The target is a MoaD/ThiS family protein from a Nitrospinota bacterium.

Target sequence: MRIILLPKGEEQEFSGRRRVAEVLKALDILPETVLVVKDNTLVTADEMVEADAVLRIIPVISGGHSGEMYQVS

Starting nanobody, numbered sequentially along the chain: EVQLVESGGGLVQAGGSLRLSCAASGRTSSTMVLGWFRQAPGKERTFVARIYSGGGPTYYADSVKGRFTISRDNAKNTVYLQMNSLKPEDTAIYYCAALELGGDGYLEIYWGQGTQVTVSS

Predicted starting complex, target first:
């Protein structure tokens, strides 16, 4: 699966099907600091995703502005 | 073109309760996600809870599970955060957020002004 870290668009690859939480842990990302989008849908840390999934990870840190847009598909 | 107004913050003793409200106005939809985030002094903003405007599952950060409950009132376009068993580490500015996944392939994020919650020991 492909992991795209927004807004910079850096990519990571993972093999096989796994939980979103496992992906975030492997990247040293706390689930509460990000939003995860798959196929134009917000997904939760508990959800299983398939080996061919593309996940976009969006940080929710301070300094974000109302009306910010992130390309998610 | 979504405006969010938080209310209900204040000073409360540890073990106490508060209920936050967030009124959404402007263009809204059933696919919009409403949520709460918080920023403690000297720390980054973190996720607390979210709910879909059209209904569906709620999701909570591990640090608040069992203590906080998110809910909504569709007739008023309002989302609530019931905070029970408050701890000093819950002290933060609490922000309401609206997240819209458009059919154009973009996620838009709108933020409220924030409401201060202070939990004294």
């Amino acid at each position: 699966m492909r992991i795209i870290l927004l807004p910079k668009g850096e990519e990571q690859e993972f093999s096989g099907r796994r939980r979103v939480a496992e992906v975030l842990k492997a990247l040293d990302i706390l689930p509460e600091t990000v939003l995860v989008v798959k196929d134009n849908t917000l997904v939760t840390a508990d959800e299983m995703v398939e080996a061919d999934a593309v996940l976009r990870i969006i940080p929710v840190i301070s300094g974000g502005h109302s009306g910010e847009m992130y390309q998610v598909s | 073109e979504v405006q969010l107004v938080e209310s209900g913050g204040g000073l409360v003793q540890a073990g106490g309760s508060l209920r936050l409200s967030c009124a959404a106005s402007g263009r809204t939809s059933s696919t919009m996600v409403l949520g709460w985030f918080r920023q403690a002094p000297g720390k980054e903003r973190t996720f607390v809870a979210r709910i879909y405007s059209g209904g569906g599952p709620t999701y909570y950060a591990d640090s608040v599970k069992g203590r906080f409950t998110i809910s909504r009132d569709n007739a008023k376009n309002t989302v609530y955060l019931q905070m029970n068993s408050l701890k000093p580490e819950d002290t933060a500015i609490y922000y309401c957020a609206a997240l819209e996944l458009g059919g154009d392939g973009y996620l838009e994020i709108y933020w409220g002004q924030g409401t201060q919650v202070t939990v004294s020991s």

All structures and binding outcomes here were predicted by computer, not measured.

## Design 1: Prolines in CDR3

My guess from the modelling is that L101E, Y106P and Y110P, all in the binder's CDR3 loop, weakened binding. Neither this design nor the starting nanobody could be placed reliably on the target, so there were no contacts to explain why. The starting sequence remained the template, the best design so far.

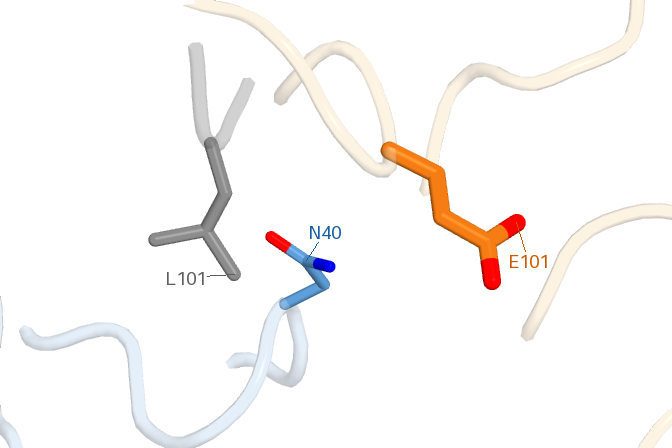
L101E near target N40, with the old binder laid onto the new pose, the old side chain in gray, the new one in orange and the target in blue. Each close-up shows one of several predicted models, with close polar atoms joined by dashes; the text goes by what most predictions agree on, which may be fewer bonds.

## Design 2: Tryptophan in CDR1

V33W was evaluated for its effect on binding, and the prediction was unfavorable. It put a bulky ring in place of a small CDR1 side chain, but the pose stayed uncertain, and so did the cause. The mutation was dropped.

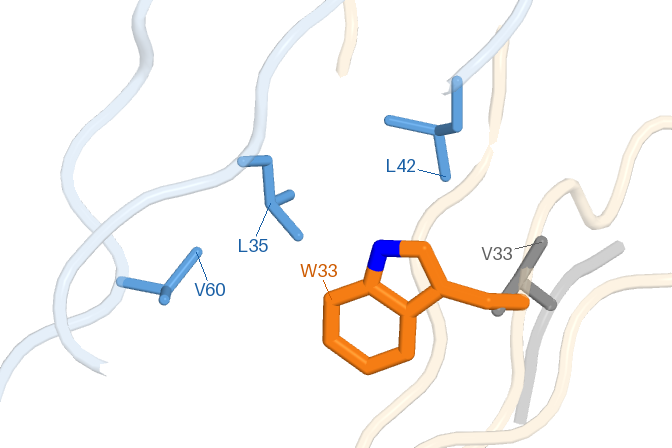
V33W with target L35, L42 and V60.

## Design 3: Along CDR3

In the calculations, G105V, L107I and I109R appeared to compromise binding. Again, no trustworthy complex emerged to show what these CDR3 residues were doing, and the template was unchanged.

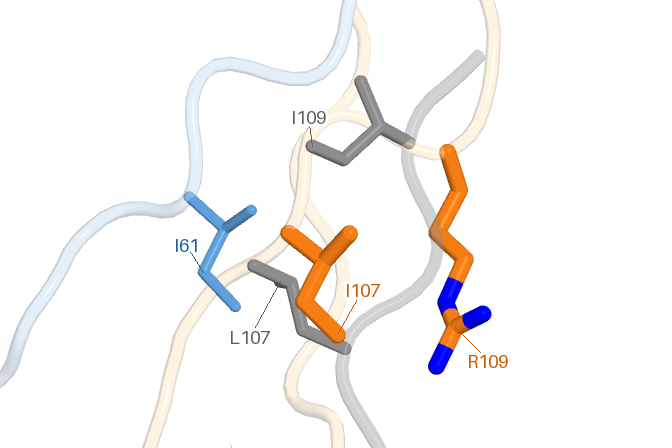
I109R and L107I near target I61, with the old binder superimposed on the new pose.

## Design 4: Tyrosine at 99

Here is the call for L99Y: predicted binding went up. The nanobody now had a credible pose, with Y99 in CDR3 resting against L35 on a target strand. The broad aromatic ring may have covered that hydrophobic side chain better than leucine could. This design became the template.

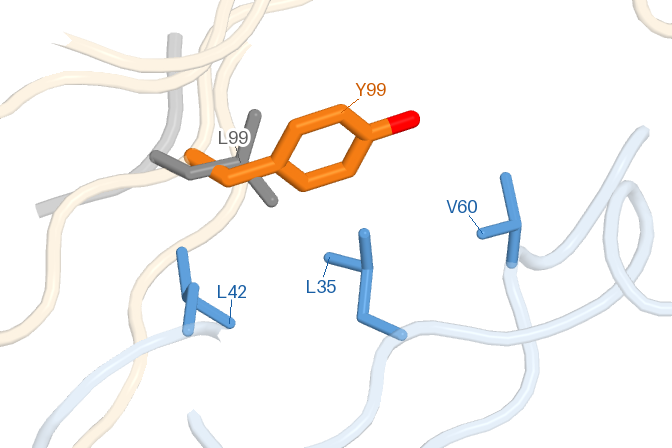
L99Y with target L35, L42 and V60.

## Design 5: Trimming side chains

My reading is that Y52F, D104S and E108D left predicted binding about the same. In CDR2, F52 lay against target T44 as tyrosine had, suggesting that the hydroxyl mattered little here. In CDR3, position 104 traded a glancing contact with target M69 for one with S73, while D108 only brushed target E68 and M69, where E108 had packed against M69. Binder F37 also lost target V60. None of the mutations was kept.

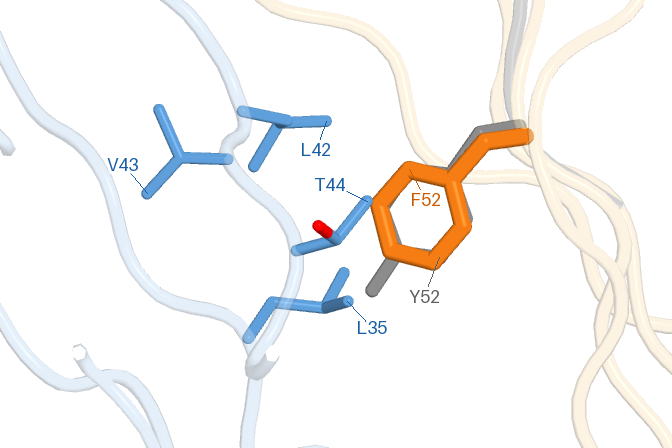
Y52F with target L35, L42, V43 and T44.

## Design 6: Replacing tyrosines

Y52E, Y99I and Y106K were assessed together, and the binding prediction was strongly unfavorable. In the template, binder Y52 had met target T44, Y99 had met L35, and Y106 had lain along M69, Y70 and Q71. Without those rings there was no reliable pose. Lost aromatic packing is a plausible cause, though no single mutation can be blamed. The template stood.

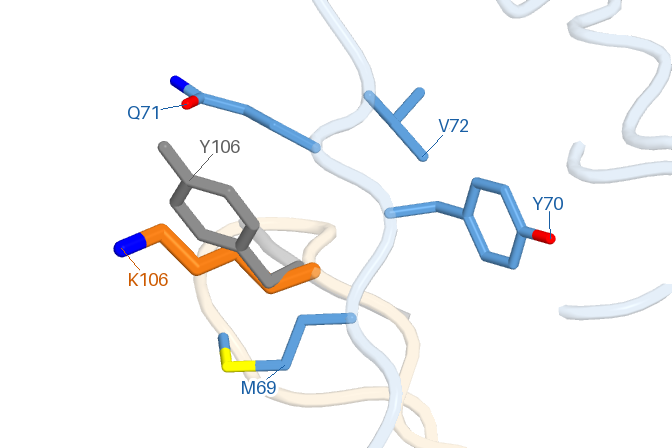
Y106K with target M69, Y70, Q71 and V72.

## Design 7: Asparagine at 55

According to the model, G55N appeared to boost binding. Neither glycine nor asparagine at this CDR2 position held a consistent contact with the target. Elsewhere, binder Y59 gained packing against target T44 and a hydrogen bond to D46, while binder F37 lost target V60. The benefit may therefore have been indirect, through the shape of the loop. N55 joined the template.

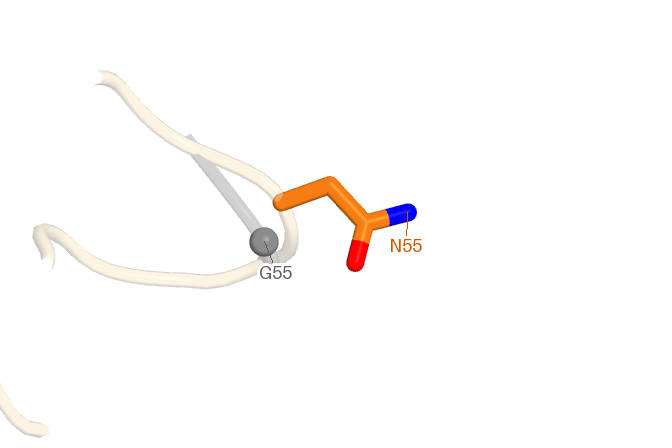
G55N, with no target residue near enough to draw.

## Design 8: Arginine at 54

For G54R, the call was that predicted binding went down. Like the glycine before it, this CDR2 arginine found no lasting partner on the target, so the contacts did not explain the decline. Design 7 remained the template.

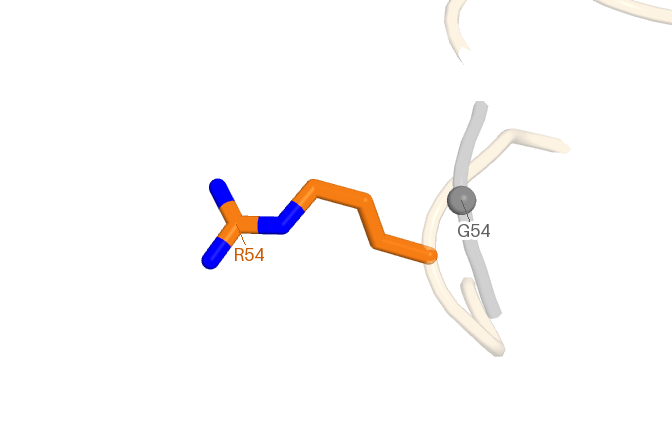
G54R, with no target residue within drawing range.

## Design 9: CDR2 and CDR3 together

My guess from the prediction is that G54R, P57V and L101I together strengthened binding. This time binder R54 packed against target T41, hydrogen-bonded to the L42 backbone and formed a salt bridge with E47. V57 kept proline's contact with target T44. I101 kept leucine's contacts with target V37, N40, T41 and L42, and added V72.

The surroundings shifted too. Binder R50 gained a hydrogen bond to the target's P31 backbone and packing against E32, and binder Y52 reached target L42. Binder F37 lost target I61, and binder Y59 lost target T44 and D46.

Since G54R alone had fared worse, its companions may have helped seat the arginine where its positive charge could be used. All three mutations were carried forward.

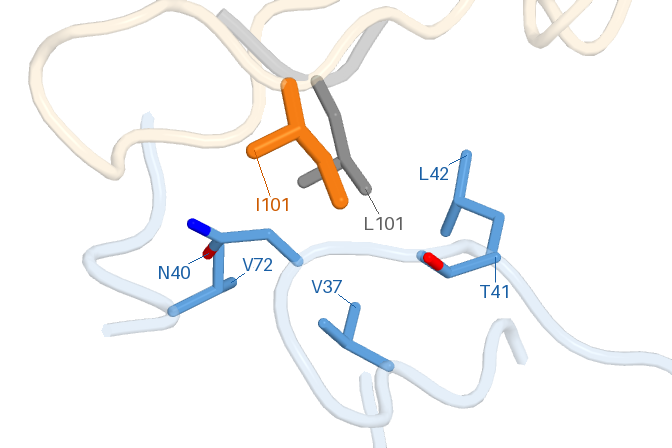
L101I with target V37, N40, T41, L42 and V72.

## Design 10: Serines and a valine

R54S, I101V and G105S were evaluated as a set, and the predicted effect on binding was unfavorable. Short, uncharged S54 lost all of arginine's contacts, including the salt bridge to target E47, and V101 lost target T41. S105 hydrogen-bonded to target N40 and S73, keeping glycine's backbone pairing with V72 but not with S73. Binder I109 also picked up target G67 and Y70. The gains apparently did not cover the losses, and the template stayed.

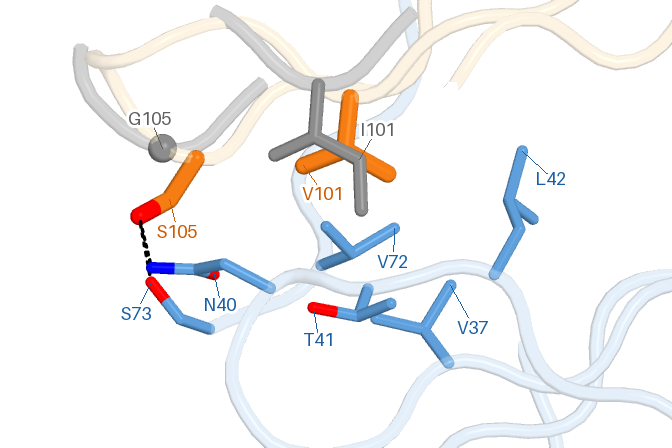
I101V and G105S with target V37, N40, T41, L42, V72 and S73.

## Design 11: Tyrosine at 50

Per the calculations, R50Y appeared to compromise binding. In CDR2, R50 had hydrogen-bonded to the backbone of target P31, E32 and V34 while packing against E32 and L35. Tyrosine kept most of this and added target V60, but lost the P31 bond. Arginine's fan of hydrogen-bond donors probably suited this stretch of backbone better than a lone hydroxyl. R50 was retained.

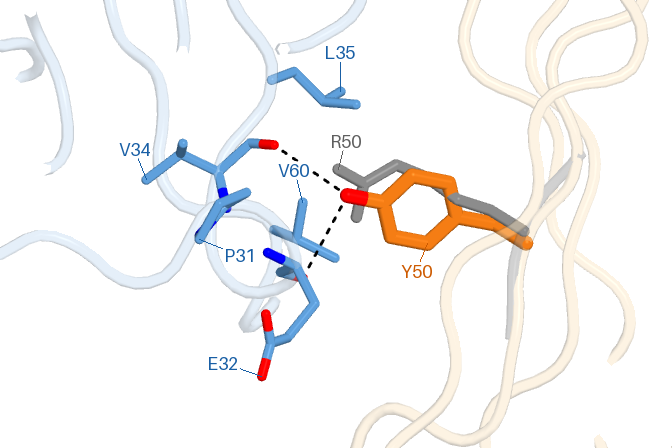
R50Y with target P31, E32, V34, L35 and V60.

## Design 12: Smaller side chains

Here is the call for Y52L, R54N and L107V: predicted binding fell sharply. Binder Y52 had covered target L42 and T44, and R54 had reached target T41, L42 and E47. L107 had nestled against target L42, I58 and Y70, pairing its backbone with that of Y70. The new design had no dependable pose, perhaps because both loops lost reach at once. It was discarded.

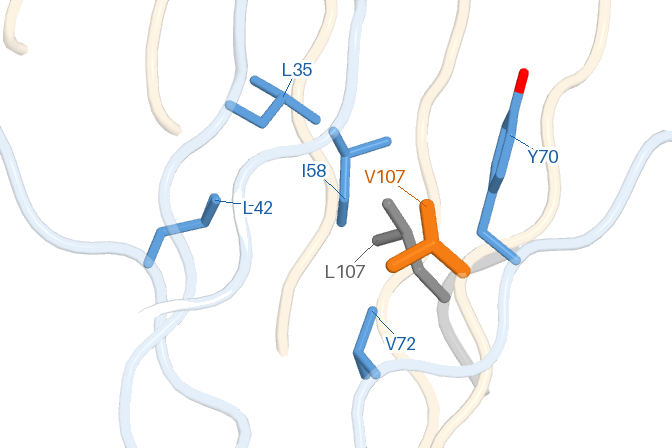
L107V with target L35, L42, I58, Y70 and V72.

## Design 13: Isoleucine at 106

My reading is that Y106I left modelled binding roughly unchanged. Tyrosine had spanned target M69, Y70 and Q71, whereas isoleucine met only M69. Meanwhile, the backbone of binder G105 gained a hydrogen bond to target Q71, and binder L107 reached target V72, which may have compensated. The template kept Y106.

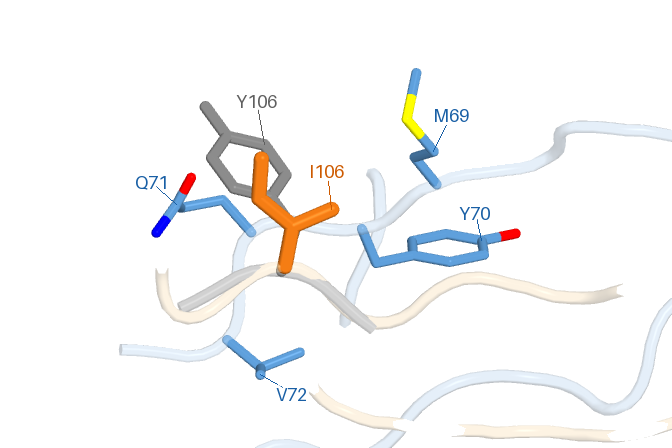
Y106I with target M69, Y70, Q71 and V72.

## Design 14: Positions 50, 107 and 109

R50Y, L107Q and I109A were tested together, and the binding prediction was very unfavorable. The nanobody adopted a different pose, with Y50 against target L35 and L42 and arginine's backbone hydrogen bonds gone. Q107 held none of leucine's contacts, and A109 lost isoleucine's faint touch on target G67 and E68. Polar glutamine was probably a poor match for leucine's hydrophobic site, although its effect was not isolated. The template was unchanged.

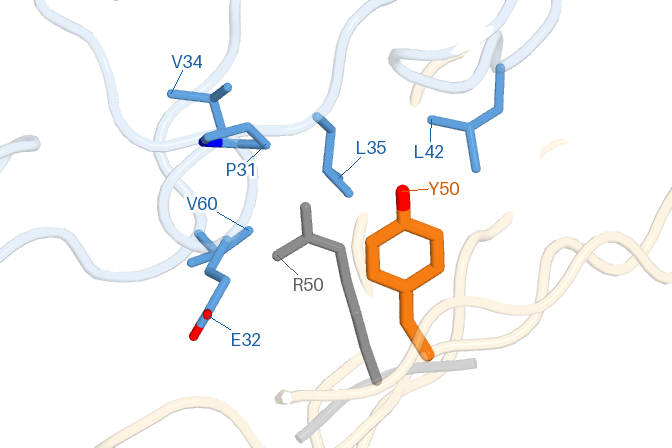
R50Y with target P31, E32, V34, L35, L42 and V60.

## Design 15: Positions 52, 55 and 107

In the model, Y52I, N55Q and L107Y appeared to compromise binding severely. In the template, binder N55 now hydrogen-bonded to target T44, beside the Y52 ring, while L107 sat against target L42, I58 and Y70. No convincing pose survived the mutations. Tyrosine may have been too large at 107, but the CDR2 changes could also have been responsible. None was kept.

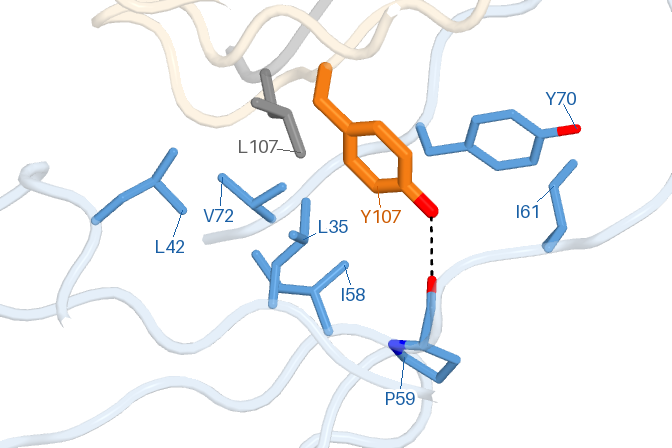
L107Y with target L35, L42, I58, P59, I61, Y70 and V72.

## Design 16: CDR1 and position 99

For T31V, M32Q and Y99W, the call was that predicted binding went up. In CDR1, position 31 still made no regular contact. Q32, unlike methionine, engaged the target, hydrogen-bonding to the backbone of N40 and L42 and packing against L42. W99 kept target L35 but lost V60. Binder I101 also lost target L42, and binder L107 lost its packing against target Y70.

Glutamine's amide suits exposed backbone and offers a plausible explanation, but it was never tried alone. All three mutations entered the template.

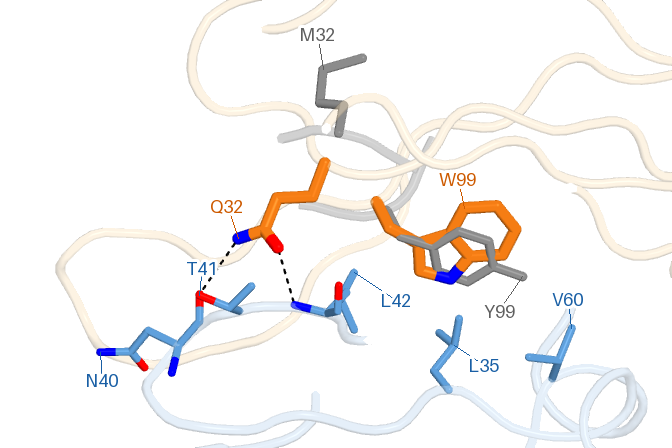
Y99W and M32Q with target L35, N40, T41, L42 and V60.

## Design 17: Aromatic bulk

My guess from the modelling is that Y52W, I101F and G105Y weakened binding. W52 kept target L42 and T44, adding V43 and a hydrogen bond to the L42 backbone. F101 met the same residues as isoleucine. Y105 kept the backbone bond to target V72 but exchanged the one to S73 for packing.

Elsewhere, binder Q32 and V33 gained packing, binder F47 moved from target V60 to E32, and binder R50 lost its hold on E32. The added bulk may have displaced more useful interactions than it created. The template stayed.

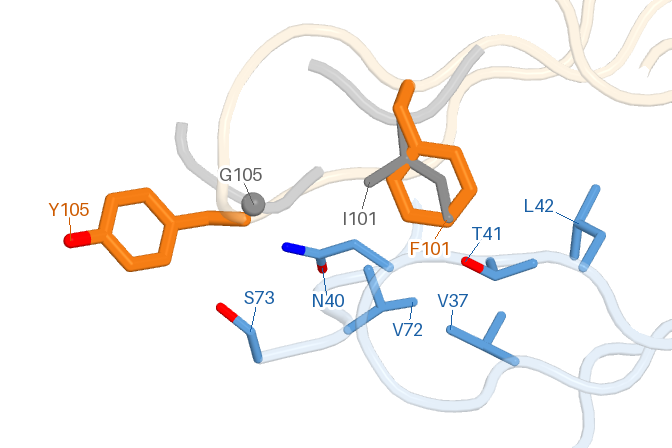
I101F and G105Y with target V37, N40, T41, L42, V72 and S73.

## Design 18: Arginine at 107

L107R was evaluated alone, and the predicted effect on binding was unfavorable. Arginine kept target I58 and the backbone bond to Y70, and added packing against Y70, but lost L42 and V72. A charged group probably sat poorly in this hydrophobic patch. New contacts from binder Q32, I101 and Y106 did not make up the difference, and leucine was retained.

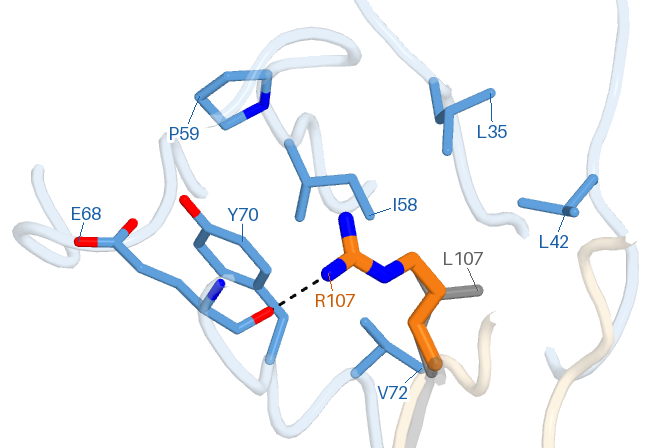
L107R with target L35, L42, I58, P59, E68, Y70 and V72.

## Design 19: Threonine at 109

Per the prediction, I109T appeared to be neutral for binding. Isoleucine had only grazed target E68, and threonine made no persistent contact, so there was probably little to lose. The mutation was not adopted.

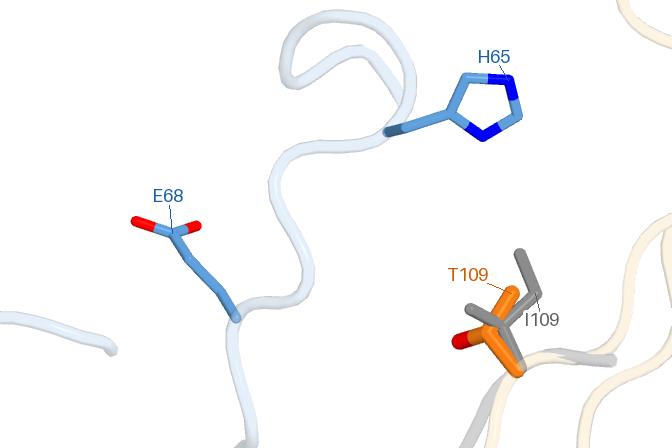
I109T with target H65 and E68.

## What this target wants

Design 16 was the best overall, with a confidently modelled interface and far better predicted binding than the start. It carried T31V, M32Q, G54R, G55N, P57V, L99W (by way of tyrosine) and L101I.

Final sequence: EVQLVESGGGLVQAGGSLRLSCAASGRTSSVQVLGWFRQAPGKERTFVARIYSRNGVTYYADSVKGRFTISRDNAKNTVYLQMNSLKPEDTAIYYCAAWEIGGDGYLEIYWGQGTQVTVSS

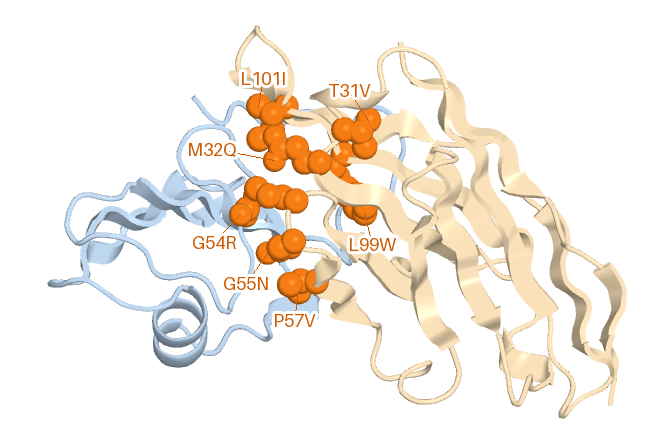
The final complex, with the target in pale blue, the binder in pale orange and the side chains that differ from the start as orange spheres.

In CDR3, the predictions favor hydrophobic side chains of suitable size: an aromatic at 99 against target L35, isoleucine at 101 against target V37, N40 and V72, and leucine at 107 against target L42, I58 and V72. Backbone pairing adds to this, joining binder G105 to target V72 and S73, and binder L107 to target Y70.

In the other loops, they favor hydrogen-bond donors that reach the target's backbone: glutamine at 32 for N40 and L42, and arginine at 50 for P31, E32 and V34. Binder Y52, N55 and V57 surround target T44. Arginine at 54 pairs with target E47, but was favored only alongside V57 and I101. Many of these preferences rest on grouped mutations, so individual credit is uncertain.

Binder positions 104, 108 and 109 tolerated modest changes, and 106 accepted isoleucine. The predictions argue against swapping R50 for tyrosine, putting a charge at 107, stripping several interface aromatics at once, or crowding 52, 101 and 105 with larger side chains together.